# Fitting a helical minibinder to a ThiS family protein

The site on this ThiS family protein from Bacillota posed a problem of mixed chemistry. Exposed methionine, leucine, isoleucine and tyrosine side chains lay among hydroxyls, amides, charges and loop backbone, so a binder had to cover greasy surface without stranding the polar groups beside it.

Target sequence: MQITIKLSESLLSIYKTSGVEFEETFMIDTEGAVTIKEILNQAGISPMLTPMIIVNNKACSSLNEVIDEASTITLIGPLAGG

The starting binder had 72 residues and faced the site with two helices: SNAEKEARLRRLRRRLRILKRLLRRANRELKEEEAAADTEEDREDIPNLRIAKLALIKAIRKTEREIRRVEQ

A model of the two together, with the target as the first chain:
């Protein structure tokens, strides 16, 4: 199934300082149901830097939350405004 | 203006505090993950945590440079 990942500007900018450039929006493919933690690991993103995660317009309460259908996941970094 | 300069410095110093707190946490988590390696734990997120740590270090250095630039 296809997972759309969106990164906040502050998260993009933190990674960019070390030369890691993510696209603001990109997609990954999974084989069956996966957890939020597995999605972040596959995307190359540490949960350390994304204190807030939104799954289809609802805040995620746990990295163990299972995603079993095509979804949009928005990752909000630790720095407000920029 | 001096008010704008002070507002920017407050934002930069707050950013620096947040980044430093995250770096201390990243160092602690890496130490814990590496210790768990001797007990058969899956280590798939260690490389990503190392990349995040490097990003934090460089973001801190950039923020410190910007503070010095604004203070001049």
């Amino acid at each position: 199934m296809q997972i759309t990942i969106k990164l906040s500007e502050s998260l993009l900018s933190i990674y960019k300082t070390s030369g890691v450039e993510f696209e603001e929006t990109f997609m990954i493919d999974t084989e069956g149901a996966v957890t939020i933690k597995e999605i972040l690991n596959q995307a190359g993103i540490s949960p350390m830097l994304t204190p807030m995660i939104i799954v289809n317009n609802k805040a995620c309460s746990s990295l163990n939350e299972v995603i079993d259908e095509a979804s949009t996941i928005t990752l909000i970094g630790p720095l407000a405004g920029g | 203006s001096n008010a704008e300069k002070e507002a920017r410095l407050r934002r930069l110093r707050r950013r620096l505090r947040i980044l430093k707190r995250l770096l201390r946490r990243a160092n602690r988590e890496l130490k814990e993950e590496e210790a768990a390696a001797d007990t058969e734990e899956d280590r798939e997120d260690i490389p990503n945590l190392r990349i995040a740590k490097l990003a934090l270090i460089k973001a801190i250095r950039k923020t410190e440079r910007e503070i010095r630039r604004v203070e001049q």

All structures and binding effects here were computed rather than measured, and may be mistaken. Each round edited the best design so far, called the template, and was compared with it. Target residues are identified as such, and all others belong to the binder.

1. With D45S+K58M, predicted affinity was higher, and this design became the template. On helix 2, D45 had grazed target K37 and N41, whereas serine grazed only the latter. M58 lay against target T17 and S18 as the lysine had, while E44 and N48 lost hydrogen bonds to the target N41 side chain. Methionine may have offered similar packing without a charge to desolvate, but the effects of the two edits could not be separated.

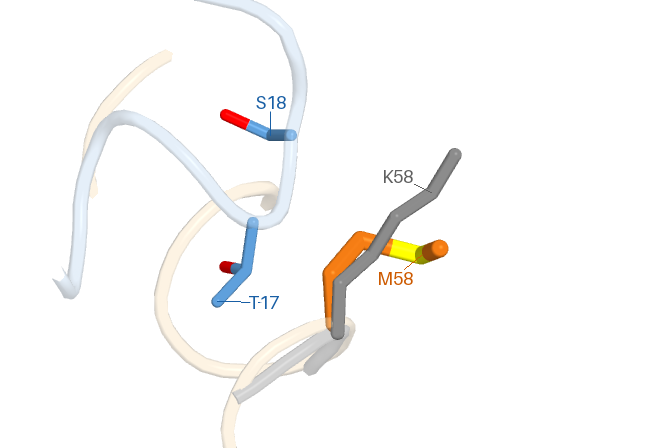
K58M beside target T17 and S18, with the old side chain in gray, the new one in orange and target residues in blue. These views use one predicted model apiece and draw its polar contacts as dashes; the text goes by what most predictions agree on, which may be fewer bonds.

2. L49S was predicted to be harmless, and the template stayed as it was. The helix 2 leucine had rested on target M48, while serine only brushed target S46 and M48. R25 and E29 also left that methionine, and D42 lost its salt bridge to target K37. The leucine's packing was apparently dispensable.

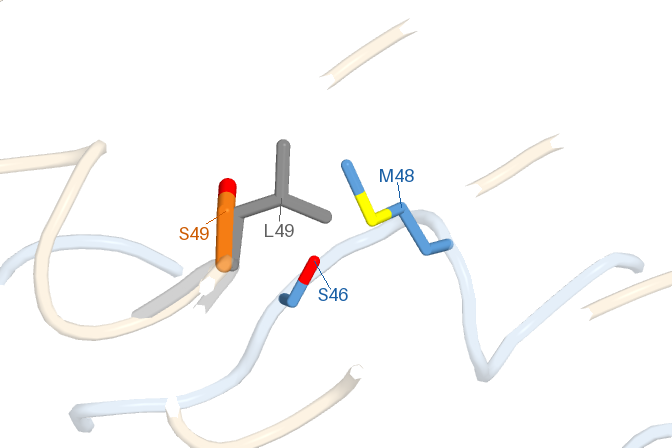
L49S with target S46 and M48.

3. I51F+A59T came out behind in the prediction and was dropped. Phenylalanine kept the isoleucine's contact with target Y15 and also reached target V20. Threonine preserved the alanine's packing and backbone hydrogen bond at target T17, adding hydrogen bonds to that residue and to the backbone of target I14. These gains did not explain the result, though either larger side chain may have fitted less comfortably.

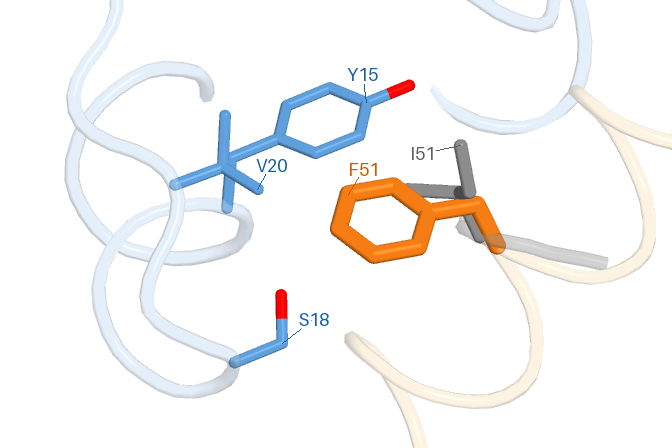
I51F with target Y15, S18 and V20.

4. E29D+E44R left predicted affinity about the same, so neither edit was kept. On helix 1, the shorter aspartate still reached target M48. On helix 2, arginine settled against target N41, which the glutamate had only skimmed. Even with a charge reversal, the pair made little difference.

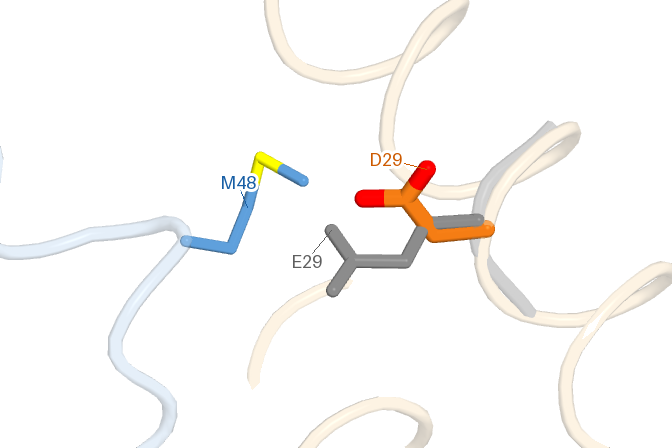
E29D with target M48.

5. A55S+A59G came out level in the prediction and was not carried forward. Like the alanine, S55 touched target I14 and made a backbone hydrogen bond to target T17, but it exchanged packing on target Y15 for a hydrogen bond to target S18. G59 lost its backbone hydrogen bond and most of its contact with target T17. The new polar interaction may have offset those losses.

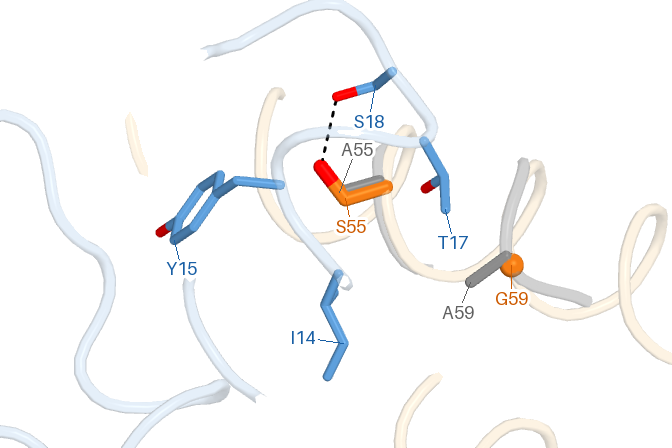
A55S+A59G with target I14, Y15, T17 and S18.

6. For I18A+L54Q, predicted binding was essentially unchanged, and the template stood. Alanine on helix 1 still met target L79 despite its smaller size, whereas glutamine on helix 2 loosened the leucine's contact with target S18. L22 gained contact with target M48 as E29 lost it. Neither of the large hydrophobic side chains seemed essential.

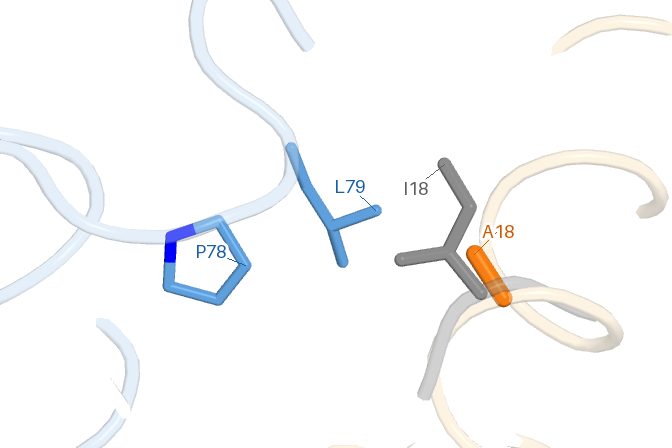
I18A with target P78 and L79.

7. The L19M+A26Q design was predicted to bind more weakly and was set aside. Methionine took over the leucine's contact with target L79. Q26 stayed against target M48 and added a hydrogen bond to target S46, but R25 and L49 came off target M48, and N48 came off target S46. The longer glutamine may have disturbed its neighbours, although the loss of leucine's shape at 19 could also have been responsible.

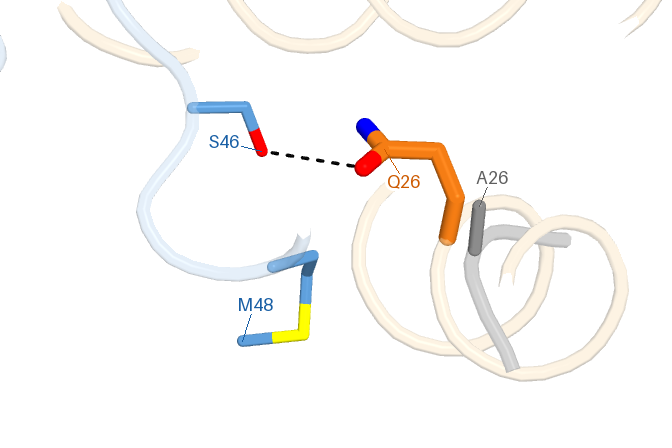
A26Q with target S46 and M48.

8. E41I+A55M made no appreciable difference to predicted affinity and was not retained. Isoleucine removed a like-charge pairing with target E38, packed against target K37 and E38, and made a backbone hydrogen bond to target N41. Methionine extended the alanine's packing to target S18, V20 and L49 but lost the backbone hydrogen bond to target T17. Other contacts came and went, with N48 losing its bond to the target N41 backbone, so gains and losses may have cancelled.

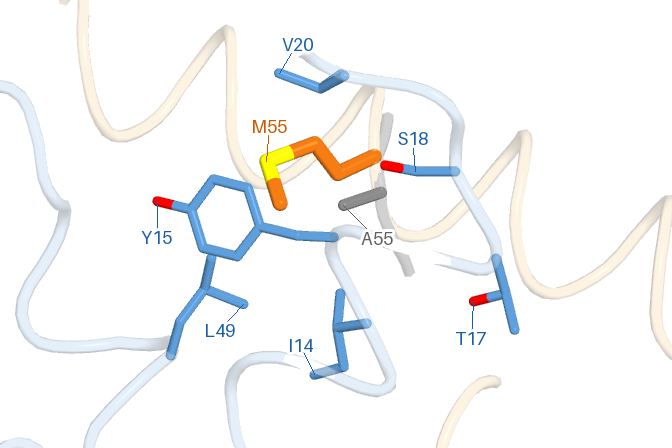
A55M with target I14, Y15, T17, S18, V20 and L49.

9. After L19Y+N48D, predicted affinity was far lower, and the pair was discarded. Tyrosine kept the contact with target L79 and reached target I14. D48 remained against target G44 and S46 but lost the hydrogen bond to the target N41 backbone. The D42 salt bridge and the A55 contact with target Y15 also disappeared. Aspartate cannot donate to a backbone carbonyl as asparagine can, which was a plausible cause, though the bulky tyrosine may have contributed.

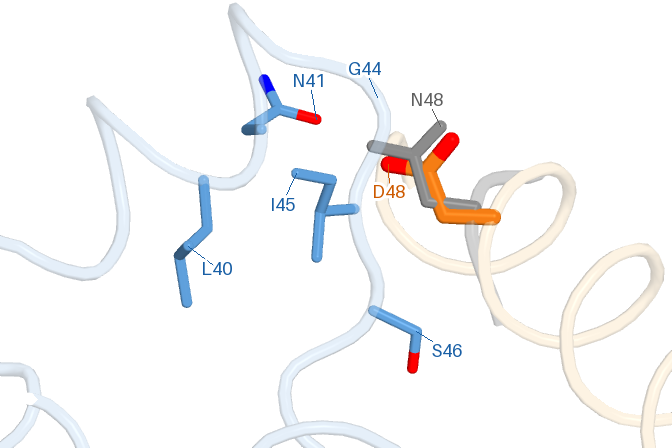
N48D with target L40, N41, G44, I45 and S46.

10. K62D alone was predicted to be harmful, so the lysine stayed. It had only brushed target T17, and aspartate made no lasting contact with the target. So small a contact change hardly explained the result. Longer-range electrostatics or aspartate's poor helix propensity might have mattered.

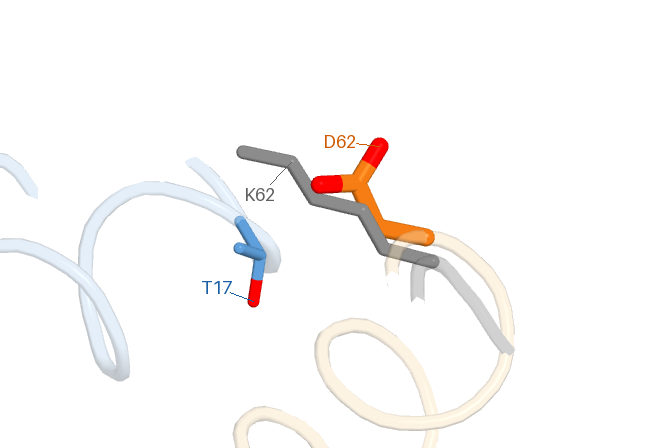
K62D with target T17.

11. S45G+A52Y came out far behind in the prediction and was rejected. In the template, S45 had grazed target N41 and A52 had sat against target L49. The edited binder could not be placed on the target with confidence, leaving no new contacts to interpret. A tyrosine ring may not have fitted where a methyl group had, and glycine may have destabilized helix 2.

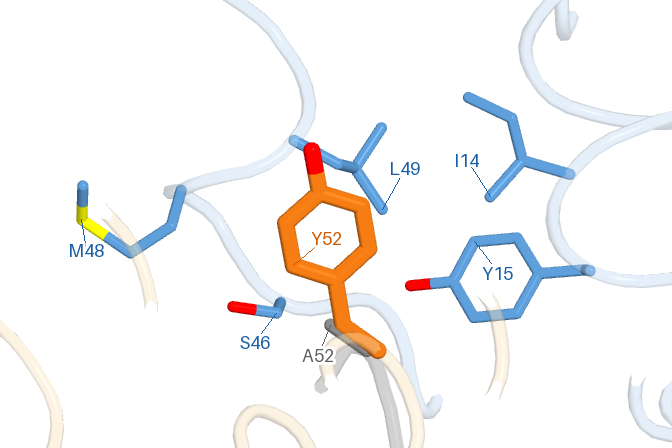
A52Y with target I14, Y15, S46, M48 and L49.

12. The L49H+M58L design was predicted to bind about as tightly as the template and did not replace it. Histidine kept the contact with target M48, added target P47 and hydrogen-bonded to target S46. L58 covered target T17 and S18 as methionine had. However, R25 and E29 left target M48, and N48 lost its bond to the target N41 backbone. Position 49 again appeared to accept a polar residue.

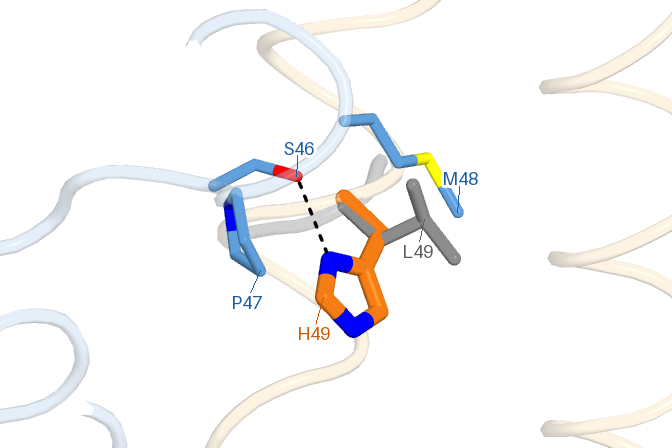
L49H with target S46, P47 and M48.

13. N48Q+A59Q gave much lower predicted affinity and was abandoned. Q48 still bonded to the target N41 backbone and touched target G44, but no longer met target S46. Q59 packed against target I14 and T17 without the alanine's backbone hydrogen bond. As in round 9, the D42 salt bridge and the A55 contact with target Y15 were lost, suggesting that one or both longer side chains had shifted helix 2.

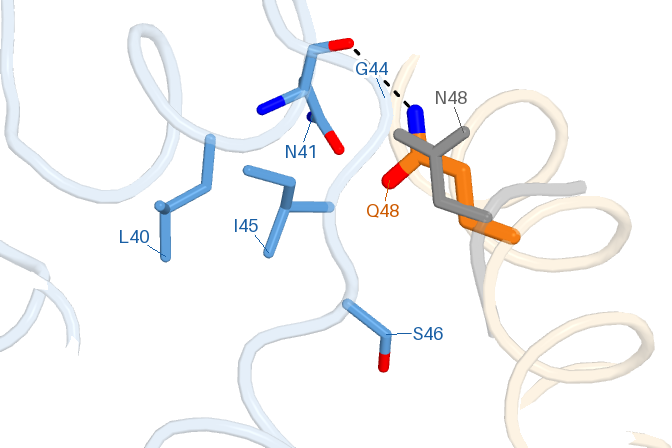
N48Q with target L40, N41, G44, I45 and S46.

14. R15N was predicted to be helpful and entered the template. Both arginine and asparagine at this helix 1 position lay against target L79, so the contacts offered no clear explanation. The gain did belong to this edit alone, and a smaller, neutral side chain may have been easier to accommodate beside a hydrophobic loop residue.

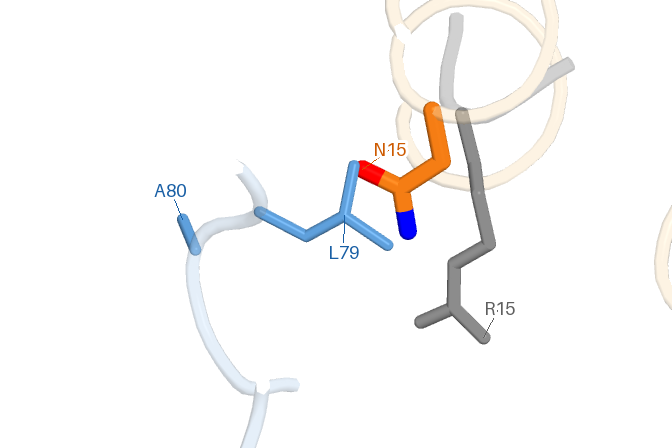
R15N with target L79 and A80.

15. With L19K+E29Q, the design was predicted to bind more weakly, and the template was unchanged. Lysine largely gave up the leucine's packing against target L79, while glutamine met target M48 just as glutamate had. That pointed toward the charge and lost hydrophobic contact at 19, although the edit was not tested alone.

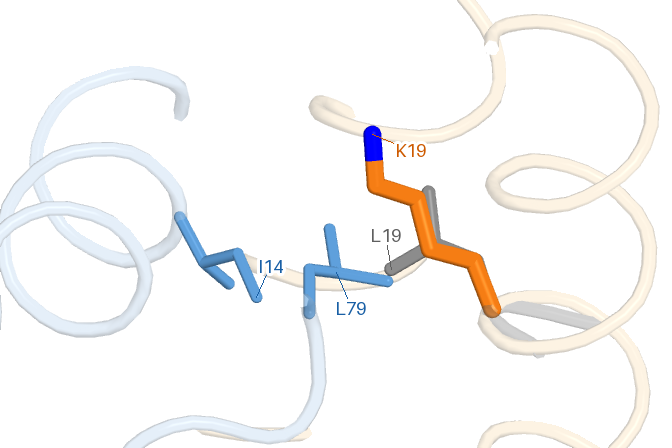
L19K with target I14 and L79.

16. E33L+L54N came out ahead in the prediction, and both edits were carried forward. Position 33 on helix 1 had no persistent target contact before or after, and N54 only skimmed target S18, where leucine had packed. The contacts did not account for the gain. A change in the binder's charge or helix stability was possible, but neither edit could be credited separately.

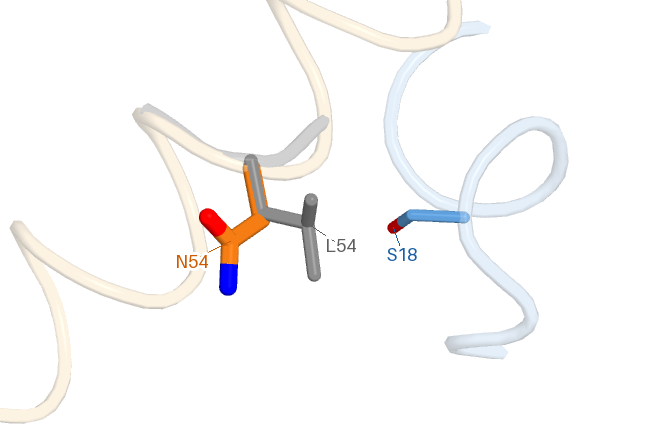
L54N with target S18.

17. E29K was predicted to be harmless but was not adopted. Lysine leaned on target M48 as glutamate had. Since aspartate and glutamine had also kept this contact, it probably depended on the carbon stem of the side chain more than on the charge at its tip.

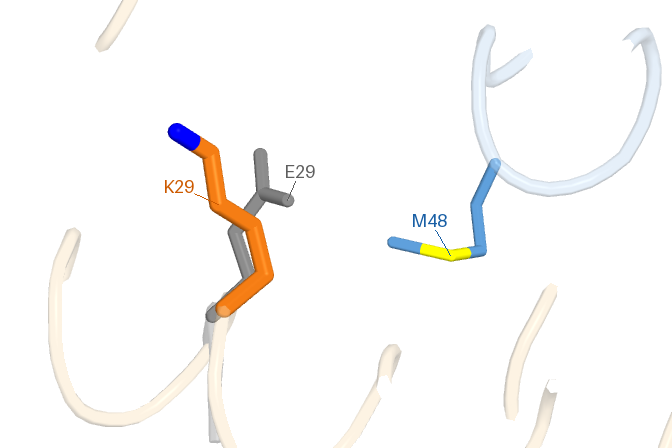
E29K with target M48.

18. Predicted affinity held steady with L22R+E41D, and the template remained. Leucine had packed against target P78, whereas arginine lay against target M48 and P51 and hydrogen-bonded to the methionine's backbone. I18 picked up target P78, perhaps compensating. D41 kept the glutamate's contact with target K37 and its backbone hydrogen bond to target N41. It stopped packing against target E38, though the two negative charges stayed close.

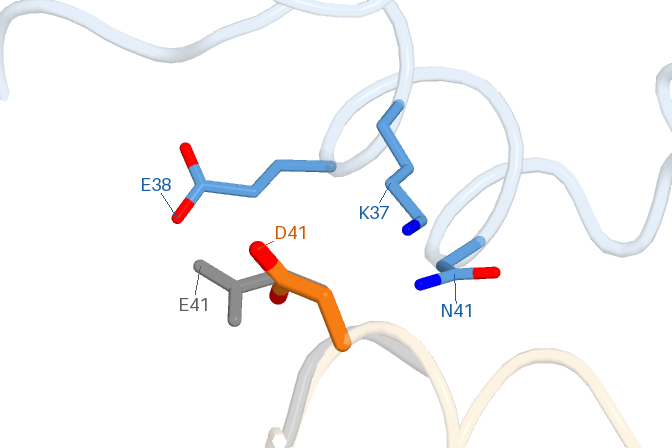
E41D with target K37, E38 and N41.

19. The A55L+K62H design was predicted to bind far more weakly and was not kept. L55 stayed on target Y15 but traded target I14 for target V20, and its backbone hydrogen bond moved from target T17 to target S18. H62 packed against target T17, which lysine had only grazed. Meanwhile, I51 left target Y15, and target T17 lost its packing with M58 and its hydrogen bond with A59. Because methionine had been tolerated at 55, leucine's branching was a likelier problem than size alone, though histidine could not be excluded.

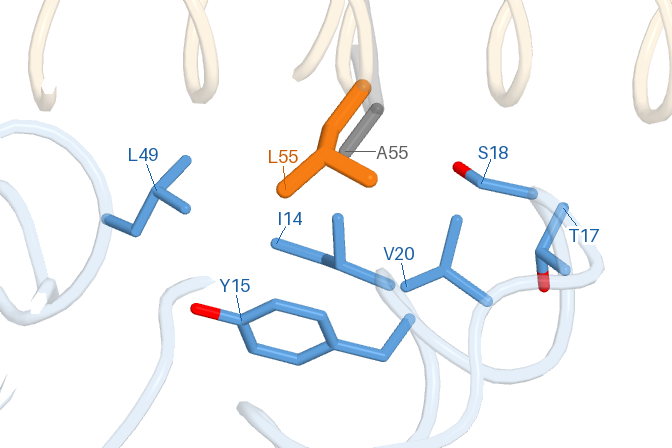
A55L with target I14, Y15, T17, S18, V20 and L49.

The best design was the template from round 16, which carried R15N+E33L+D45S+L54N+K58M. It came out far ahead of the starting binder in the prediction, and its interface was modelled with confidence.

Final sequence: SNAEKEARLRRLRRNLRILKRLLRRANRELKELEAAADTEEDRESIPNLRIAKNALIMAIRKTEREIRRVEQ

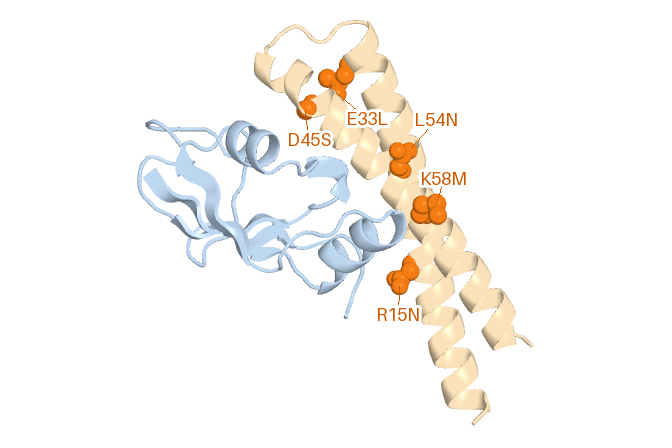
The final complex, with the target in pale blue, the binder in pale orange and side chains that differ from the start as orange spheres.

Overall, the predictions favored a closely seated helix 2 with compact residues facing the target. N48 bonded to the target N41 backbone and lay against target G44 and S46, while A52, A55 and A59 met the target's L49, I14, Y15 and T17. Around them, hydrophobic I51, L56 and M58 covered target Y15, L49 and the T17–S18 stretch respectively, and D42 paired with target K37. On helix 1, the predictions favored neutral N15 and hydrophobic L19 against target L79. Positions 29 and 49, beside target M48, tolerated varied chemistry. S45 with M58, and L33 with N54, were favored as pairs.

The predictions argued against aspartate at 62. With less certainty, since the edits came in pairs, they also disfavored replacing L19 or N48, enlarging A52 or A59, and placing leucine at 55. Extra contacts alone were no guide to predicted affinity, and the safer choice was to keep the short side chains that let helix 2 lie close to the target.